# A nanobody against the helical face of adenosylcobinamide kinase

The binder covered a largely helical surface of adenosylcobinamide kinase from Peribacillus deserti, where leucines and a tyrosine lay among acidic and basic side chains.

Target sequence: MDLQLIIGGAYSGKRKYVRDRYLNYHLISAYNHDSIDEALSINKPVVVLEGFEQWIQEELSRKGSKEIRDLFAGYLHELLKMEREENIQVYLLMLEIGRGIVPVEERDRKWRDITGWVQQDAQNLCESVYYSWHGLVKKMK

Starting nanobody: EVQLVESGGGLVQAGGSLRLSCVASGITLDNSASAWYRQPPGNERDWVATIIRSTTTYADSVKGRFTVSRDNAKNTLYLQMNSLEPEDTATYYCWDNNRNIWGQGTLVTVSS

Backbone model:
Amino acid sequence: MDLQLIIGGAYSGKRKYVRDRYLNYHLISAYNHDSIDEALSINKPVVVLEGFEQWIQEELSRKGSKEIRDLFAGYLHELLKMEREENIQVYLLMLEIGRGIVPVEERDRKWRDITGWVQQDAQNLCESVYYSWHGLVKKMK
Amino acid sequence: EVQLVESGGGLVQAGGSLRLSCVASGITLDNSASAWYRQPPGNERDWVATIIRSTTTYADSVKGRFTVSRDNAKNTLYLQMNSLEPEDTATYYCWDNNRNIWGQGTLVTVSS
Repeated sequence: MDLQLIIGGAYSGKRKYVRDRYLNYHLISAYNHDSIDEALSINKPVVVLEGFEQWIQEELSRKGSKEIRDLFAGYLHELLKMEREENIQVYLLMLEIGRGIVPVEERDRKWRDITGWVQQDAQNLCESVYYSWHGLVKKMK
Repeated sequence: EVQLVESGGGLVQAGGSLRLSCVASGITLDNSASAWYRQPPGNERDWVATIIRSTTTYADSVKGRFTVSRDNAKNTLYLQMNSLEPEDTATYYCWDNNRNIWGQGTLVTVSS
């Protein structure tokens, strides 16, 4: 099918949404220190990627903001192509970022900006976008 | 040992072409994001092109002139550079996300 995007805060039920619908899925999580590159060789019908904000954070010291955005846009495009060509279902779970006061430190502002840009790029590519709040998931498009 | 080794740089006249190679050992390029970067003299490193499996993306400044590709059997990343301009003068580096490693670079000088 097409990429499915679920956005929500920590503990909002994003992973539970997939768990409730699929008996078997393969999780690739930055929180488990998985590399996003693991998705490039997965042979599973359902794949879940989470922790994009952490993968982005890992790039801050090595790359400029445009470079990081373009890198993740490249990953998103390849995932879409793989989903269409290899008959897999991909779920992108993204942490809602940007609530509250703008960070004082430049590094934290860079991180928030890039994470927001990547999330916007994902929303533009995904056929379905959902918001997860308090264990409930609502379709946004 | 994990290594990326660039080659193919040199002096070329404006309008000319060069093909850069990056041979990987100790890692497999096929299952990773790989990229070319360049650092012009006295400037910061700029992104040039990325390849992720079959997906390629390019910086606006090189789009249409440069082509990134990979030969999985040779574990080698390539950058074909056409219609070179003096502004393309830089040390070119390959990068691979697996192990987050860089090569030592190859110098390209484009004369007017």

All structures and binding changes here were computed predictions, and none was measured. Numbering is sequential along each chain and follows no antibody scheme.

Initially, the binder's CDR2 lay against target L40, G74, Y75 and E78, while CDR1 and CDR3 converged on target D37 and Y75. Framework residues Y37 and W47 rested against target E67. Each candidate was built on the running best, and all substitutions were in the binder.

## Candidate 1: S32N and S54L

S32 in CDR1 hydrogen-bonded to target D37, and S54 in CDR2 grazed target E78 and K81. Relative to the starting design, the pair sharply lowered predicted affinity. No reliable binding mode emerged. Leucine may have suited those charged neighbours poorly, but its effect could not be separated from the asparagine's.

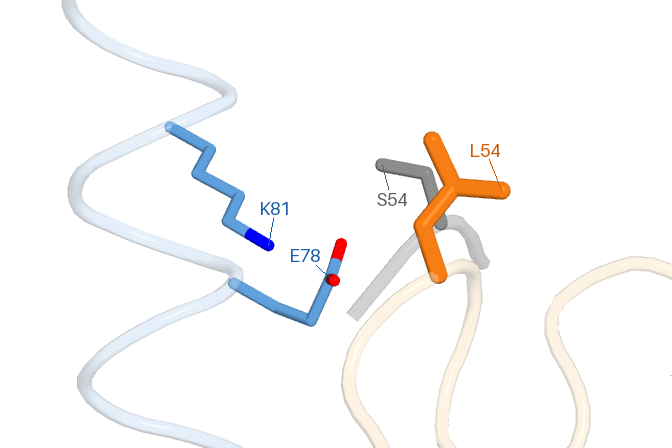
S54L beside target E78 and K81, with the old side chain gray, the new one orange and target residues blue. In every panel, a dashed line is a polar contact in that particular model; the text follows the consensus of the predictions, so the two can differ.

## Candidate 2: S32N and R53M

Alongside S32 and its bond to target D37, this changed CDR2's R53, which formed salt bridges with target E78 and E86, hydrogen-bonded to the L40 backbone and lay against L40 and M82. The pair likely made a much looser binder, which the model could not place with confidence. Methionine offers a greasy stem but no charge, so lost salt bridges were a plausible cause.

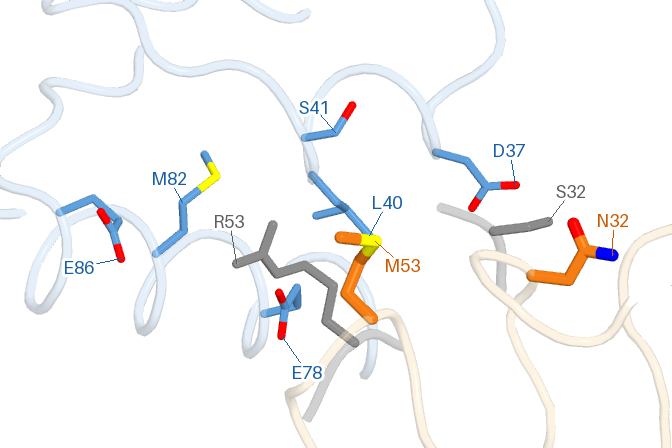
R53M and S32N with target D37, L40, E78, M82 and E86.

## Candidate 3: R53K and N97D

R53 bridged target E78 and E86, while N97 in CDR3 hydrogen-bonded to target D37 and Y75. The substitutions appeared to impair predicted binding severely, leaving the pose uncertain. Lysine keeps the charge but lacks arginine's broad hydrogen-bonding head, and aspartate would put an acid beside target D37. Either could have been responsible.

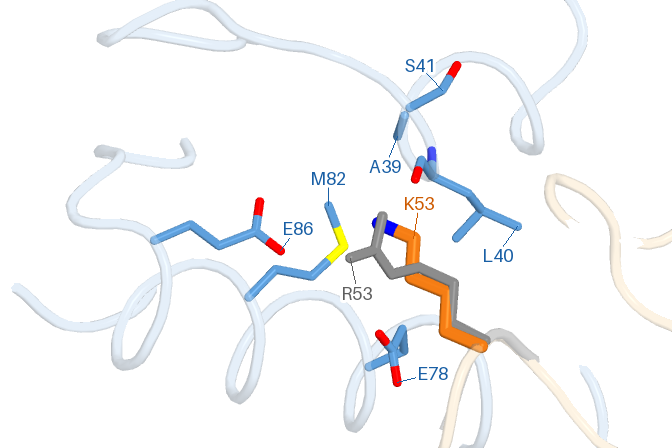
R53K, overlaid on the earlier design's pose, with target L40, E78, M82 and E86.

## Candidate 4: S32M and T50I

S32 bonded to target D37, and T50 in CDR2 only brushed target L71. With both replaced, computed affinity fell far below the running best. There was no dependable complex to inspect. Isoleucine beside leucine looks reasonable, but methionine gave up a hydroxyl and added bulk, possibly masking any benefit.

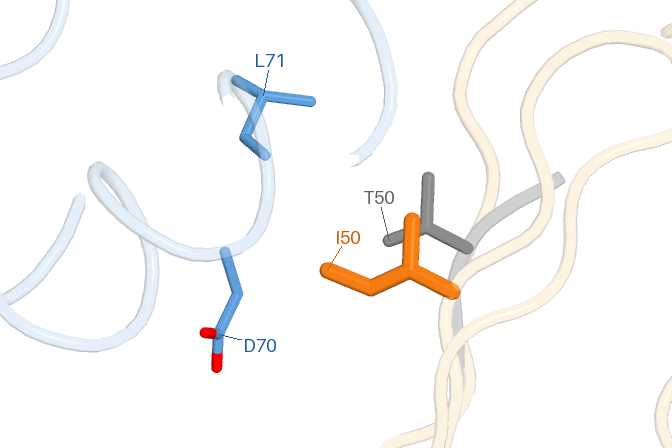
T50I near target D70 and L71.

## Candidate 5: T57V and N98A

T57 in CDR2 had no persistent target contact, and N98 in CDR3 grazed target D37. The pair was predicted to make a tighter binder, and both substitutions were carried forward. V57 now rested against target D70, which binder W47 ceased to contact, while A98 still only grazed D37. Swapping threonine's hydroxyl for a methyl may have improved the fit, although neither substitution was tested alone.

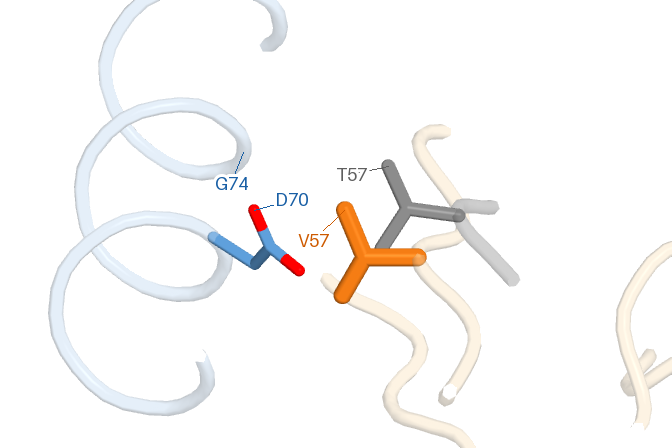
T57V beside target D70 and G74.

## Candidate 6: S32T and R53Y

In the new running best, S32 only skimmed target D37 and L40, while R53 retained its bridges to target E78 and E86. These substitutions appeared to weaken modelled binding greatly, and no trustworthy pose remained. A rigid, neutral tyrosine probably could not stand in for arginine between two glutamates.

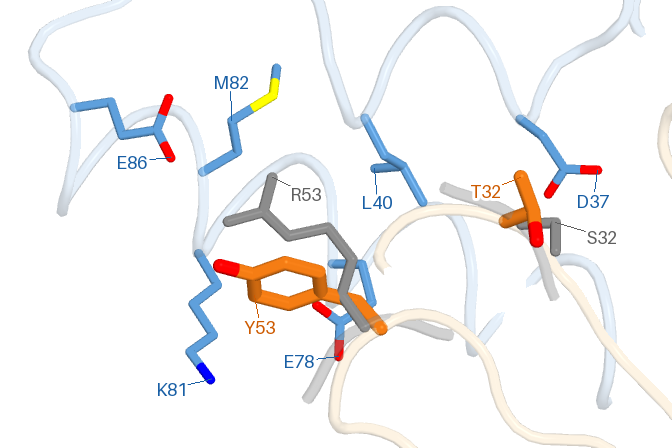
R53Y and S32T with target D37, L40, E78, M82 and E86.

## Candidate 7: T55E and V57L

T55 in CDR2 lay against target G74 and hydrogen-bonded to E78 through both backbone and side chain; V57 contacted target D70. Predicted affinity was lowered drastically, and the binder's placement became uncertain. Glutamate would likely repel target E78, though the larger leucine may also have fitted badly.

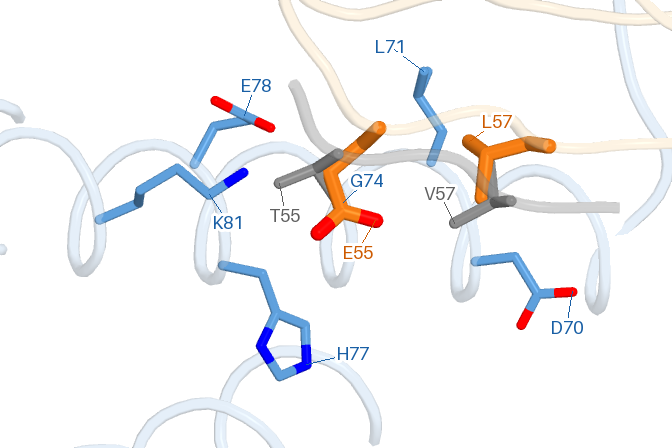
T55E and V57L with target D70, G74, E78 and K81.

## Candidate 8: D30I and I52V

D30 in CDR1 made no steady contact, whereas I52 in CDR2 sat among target L40, G74, Y75 and E78. The candidate was expected to bind more loosely than the running best. V52 kept the same neighbours, I30 brushed target L40, and binder A33 gained contact with target Y75. Those contacts did not explain the decline, though the shorter valine perhaps filled its site less fully.

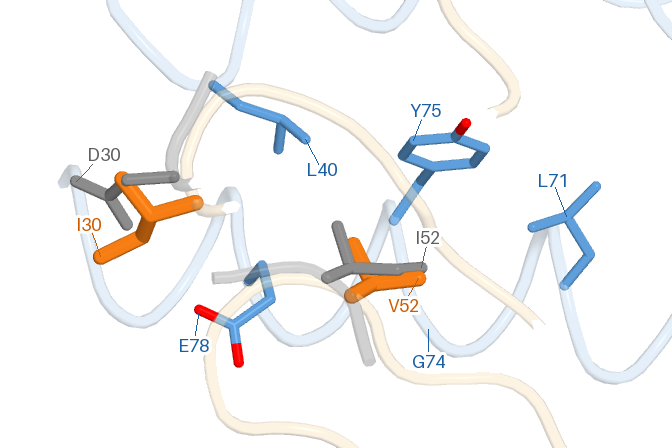
I52V and D30I with target L40, G74, Y75 and E78.

## Candidate 9: S32N and V57T

S32 skimmed target D37 and L40, and V57, here returned to threonine, rested against target D70. The pair appeared to impair predicted binding heavily. N32 pressed against target D37, and binder N31 and A33 gained contacts with target L40 and Y75, respectively. However, R53 lost its hold on target L40, and T57 only grazed D70. The reversion may have undone an earlier gain, but the asparagine could have contributed too.

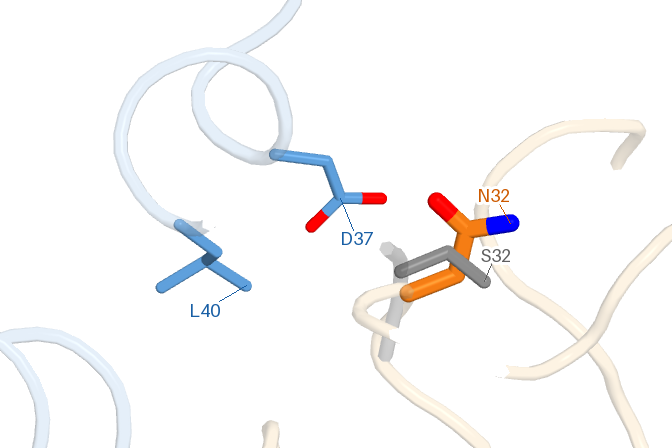
S32N beside target D37 and L40.

## Candidate 10: A33L and N97E

A33 in CDR1 hydrogen-bonded through its backbone to target D37, and N97 bonded to target D37 and Y75. Relative to the running best, computed affinity dropped steeply, with no convincing pose. As in candidate 3, an acid at binder position 97 probably opposed target D37, and leucine may have added crowding.

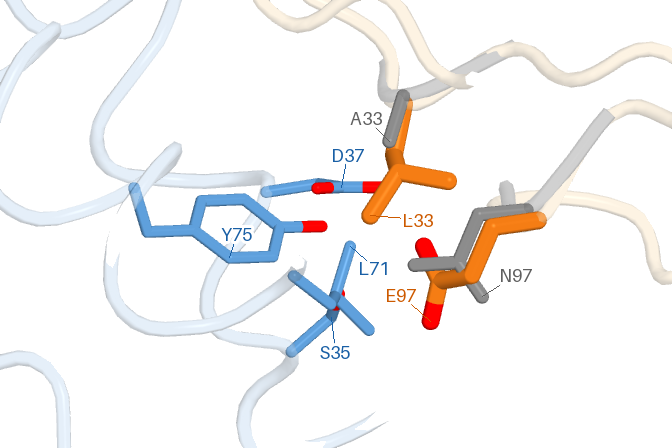
N97E and A33L, overlaid on the earlier design's pose, with target D37, L71 and Y75.

## Candidate 11: S32G

This removed the side chain of S32, which lightly touched target D37 and L40. The binder was predicted to be neither tighter nor looser, so the running best stood. G32 skimmed the same residues, I52 traded target L40 for L71, and R53 lost its L40 contacts. The serine hydroxyl thus seemed dispensable, and the same loss at R53 was unlikely to explain candidate 9 by itself.

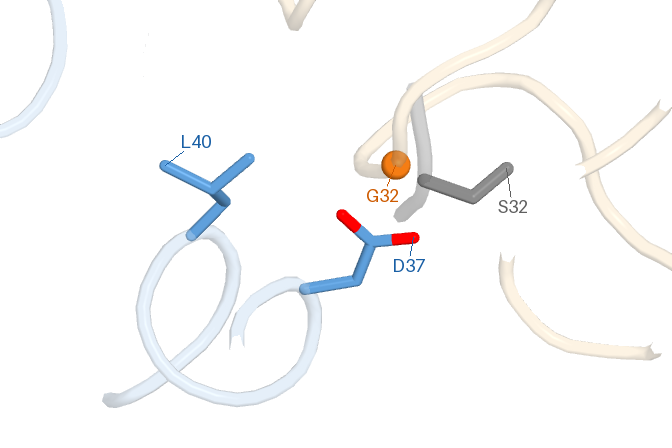
S32G beside target D37 and L40.

## Candidate 12: I52T and V57I

I52 occupied the patch around target L40, G74 and Y75, and V57 contacted target D70. The substitutions appeared to damage modelled binding badly, and the complex could not be resolved with confidence. Threonine is smaller and more polar than isoleucine, probably a poor match for that patch, although extra bulk at binder position 57 remained another suspect.

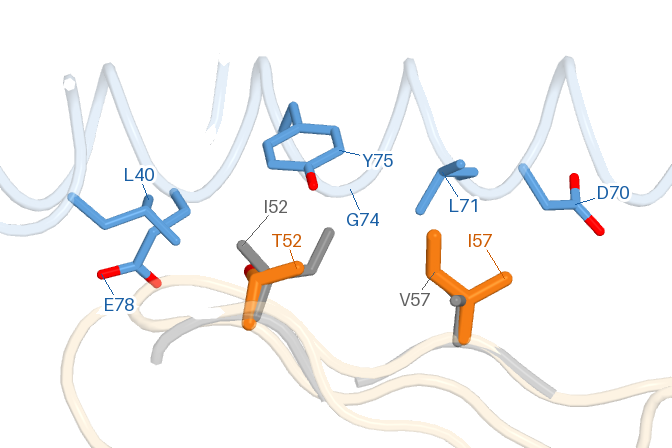
I52T and V57I, overlaid on the earlier design's pose, with target L40, D70, G74 and Y75.

## Candidate 13: S32R and R53Y

S32 was at the margin of target D37 and L40, and R53 paired with target E78 and E86. Predicted affinity fell far below the running best, without a reliable pose. An arginine near target D37 did not compensate, and the resemblance to candidate 6 pointed toward their shared R53Y.

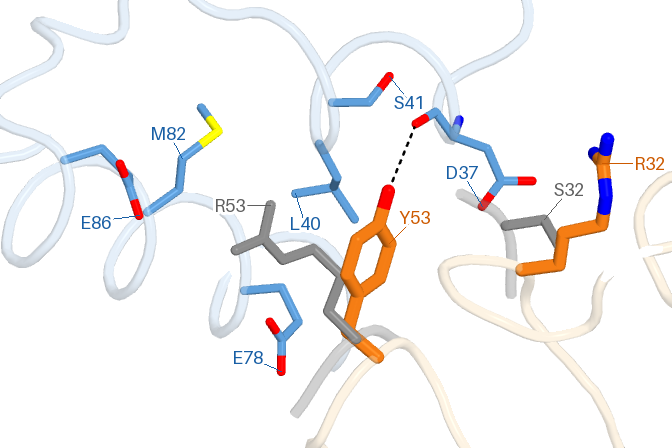
R53Y and S32R with target D37, L40, E78, M82 and E86.

## Candidate 14: S32L and N100D

S32 brushed target D37 and L40, while N100 in CDR3 hydrogen-bonded to target R62. The pair likely made a looser binder. D100 formed a salt bridge with target R62, L32 grazed D37, and I52 shifted from target L40 to L71. The contacts gave no clear cause, but exposed salt bridges often repay little of the cost of shedding water.

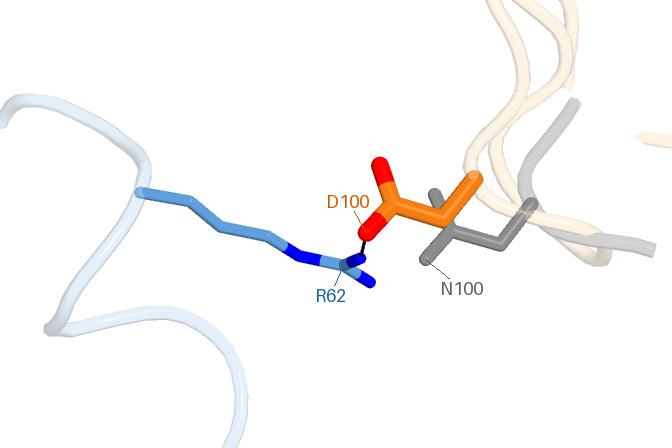
N100D beside target R62.

## Candidate 15: I52P and R53K

I52 lay against target L40, G74 and Y75, and the adjacent R53 reached target E78 and E86. Replacing both appeared to impair predicted binding profoundly, leaving no credible pose. Proline may have distorted CDR2, and lysine, as in candidate 3, may have been an inadequate stand-in for arginine.

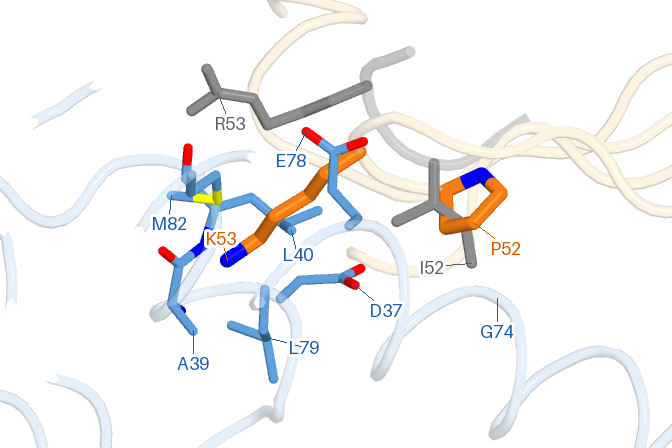
R53K and I52P, overlaid on the earlier design's pose, with target L40, G74, E78 and M82.

## Candidate 16: N97H

N97 hydrogen-bonded to target D37 and Y75. Histidine in its place raised predicted affinity, and this became the running best. H97 kept both bonds, added one to target E59 and leaned against D37, while binder W47 regained target D70. The imidazole probably extended the polar network without bringing the negative charge that aspartate and glutamate had introduced here.

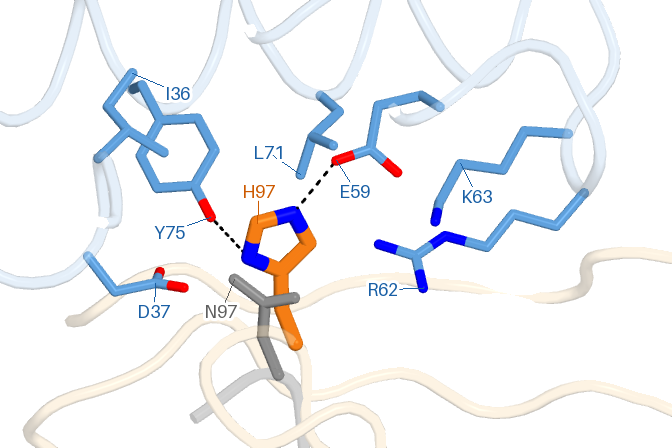
N97H with target D37, E59 and Y75.

## Candidate 17: A33V and S54T

A33 touched target Y75 and bonded through its backbone to target D37; S54 by now hydrogen-bonded to target E78 and K81. The pair was expected to make a tighter binder, and both substitutions were kept. V33 nestled against target D37 and Y75, without the backbone bond, and T54 preserved serine's bonds. Binder I52 lost contact with target E78, and binder K63 came near the like-charged target K66. Modest added bulk may have outweighed these costs, though neither substitution could be credited alone.

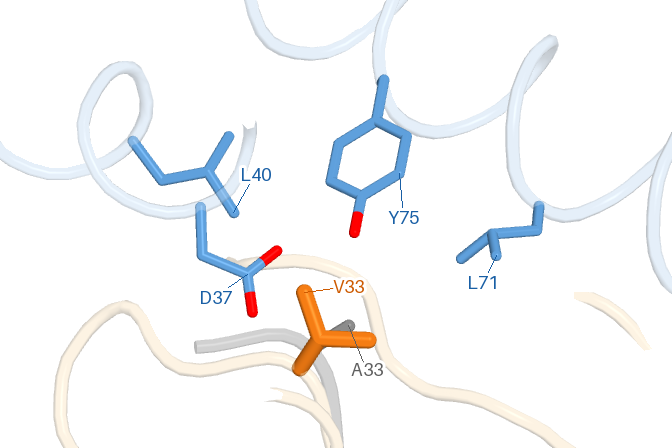
A33V with target D37, L40, L71 and Y75.

## What this target wants from a binder

The best design overall was candidate 17, carrying A33V, S54T, T57V, N97H and N98A. It had a confidently modelled interface and was predicted to bind far better than the start.

Final nanobody: EVQLVESGGGLVQAGGSLRLSCVASGITLDNSVSAWYRQPPGNERDWVATIIRTTTVYADSVKGRFTVSRDNAKNTLYLQMNSLEPEDTATYYCWDHARNIWGQGTLVTVSS

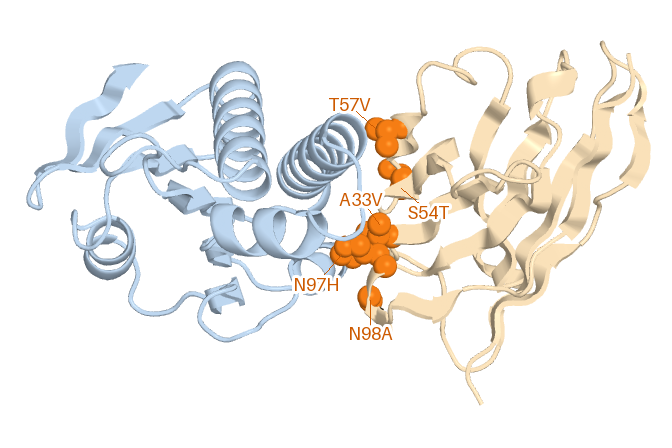
The final complex, with the target pale blue, the binder pale orange and side chains differing from the start as orange spheres.

The predictions favored a CDR2 with isoleucine at 52 against target L40, L71, G74 and Y75, and arginine at 53 bridging target E78 and E86. Small hydroxyl side chains at binder 54 and 55 bonded to target E78, with 54 also reaching K81, and valine at 57 met target D70.

Around target D37 and Y75, they favored histidine at binder 97, the only gain traced to a single substitution, accompanied by valine at 33 and alanine at 98. Binder position 32 tolerated serine or glycine. The unchanged Y37, W47, D60 and W95 of the binder completed the interface against target E67, D70, K66 and K63, respectively.

The predictions argued against replacing binder I52 or R53, placing acids at binder 55 or 97 next to the target's own, and enlarging binder 32 or going beyond valine at 33 or 57. Those warnings all came from paired substitutions, so each remained an inference.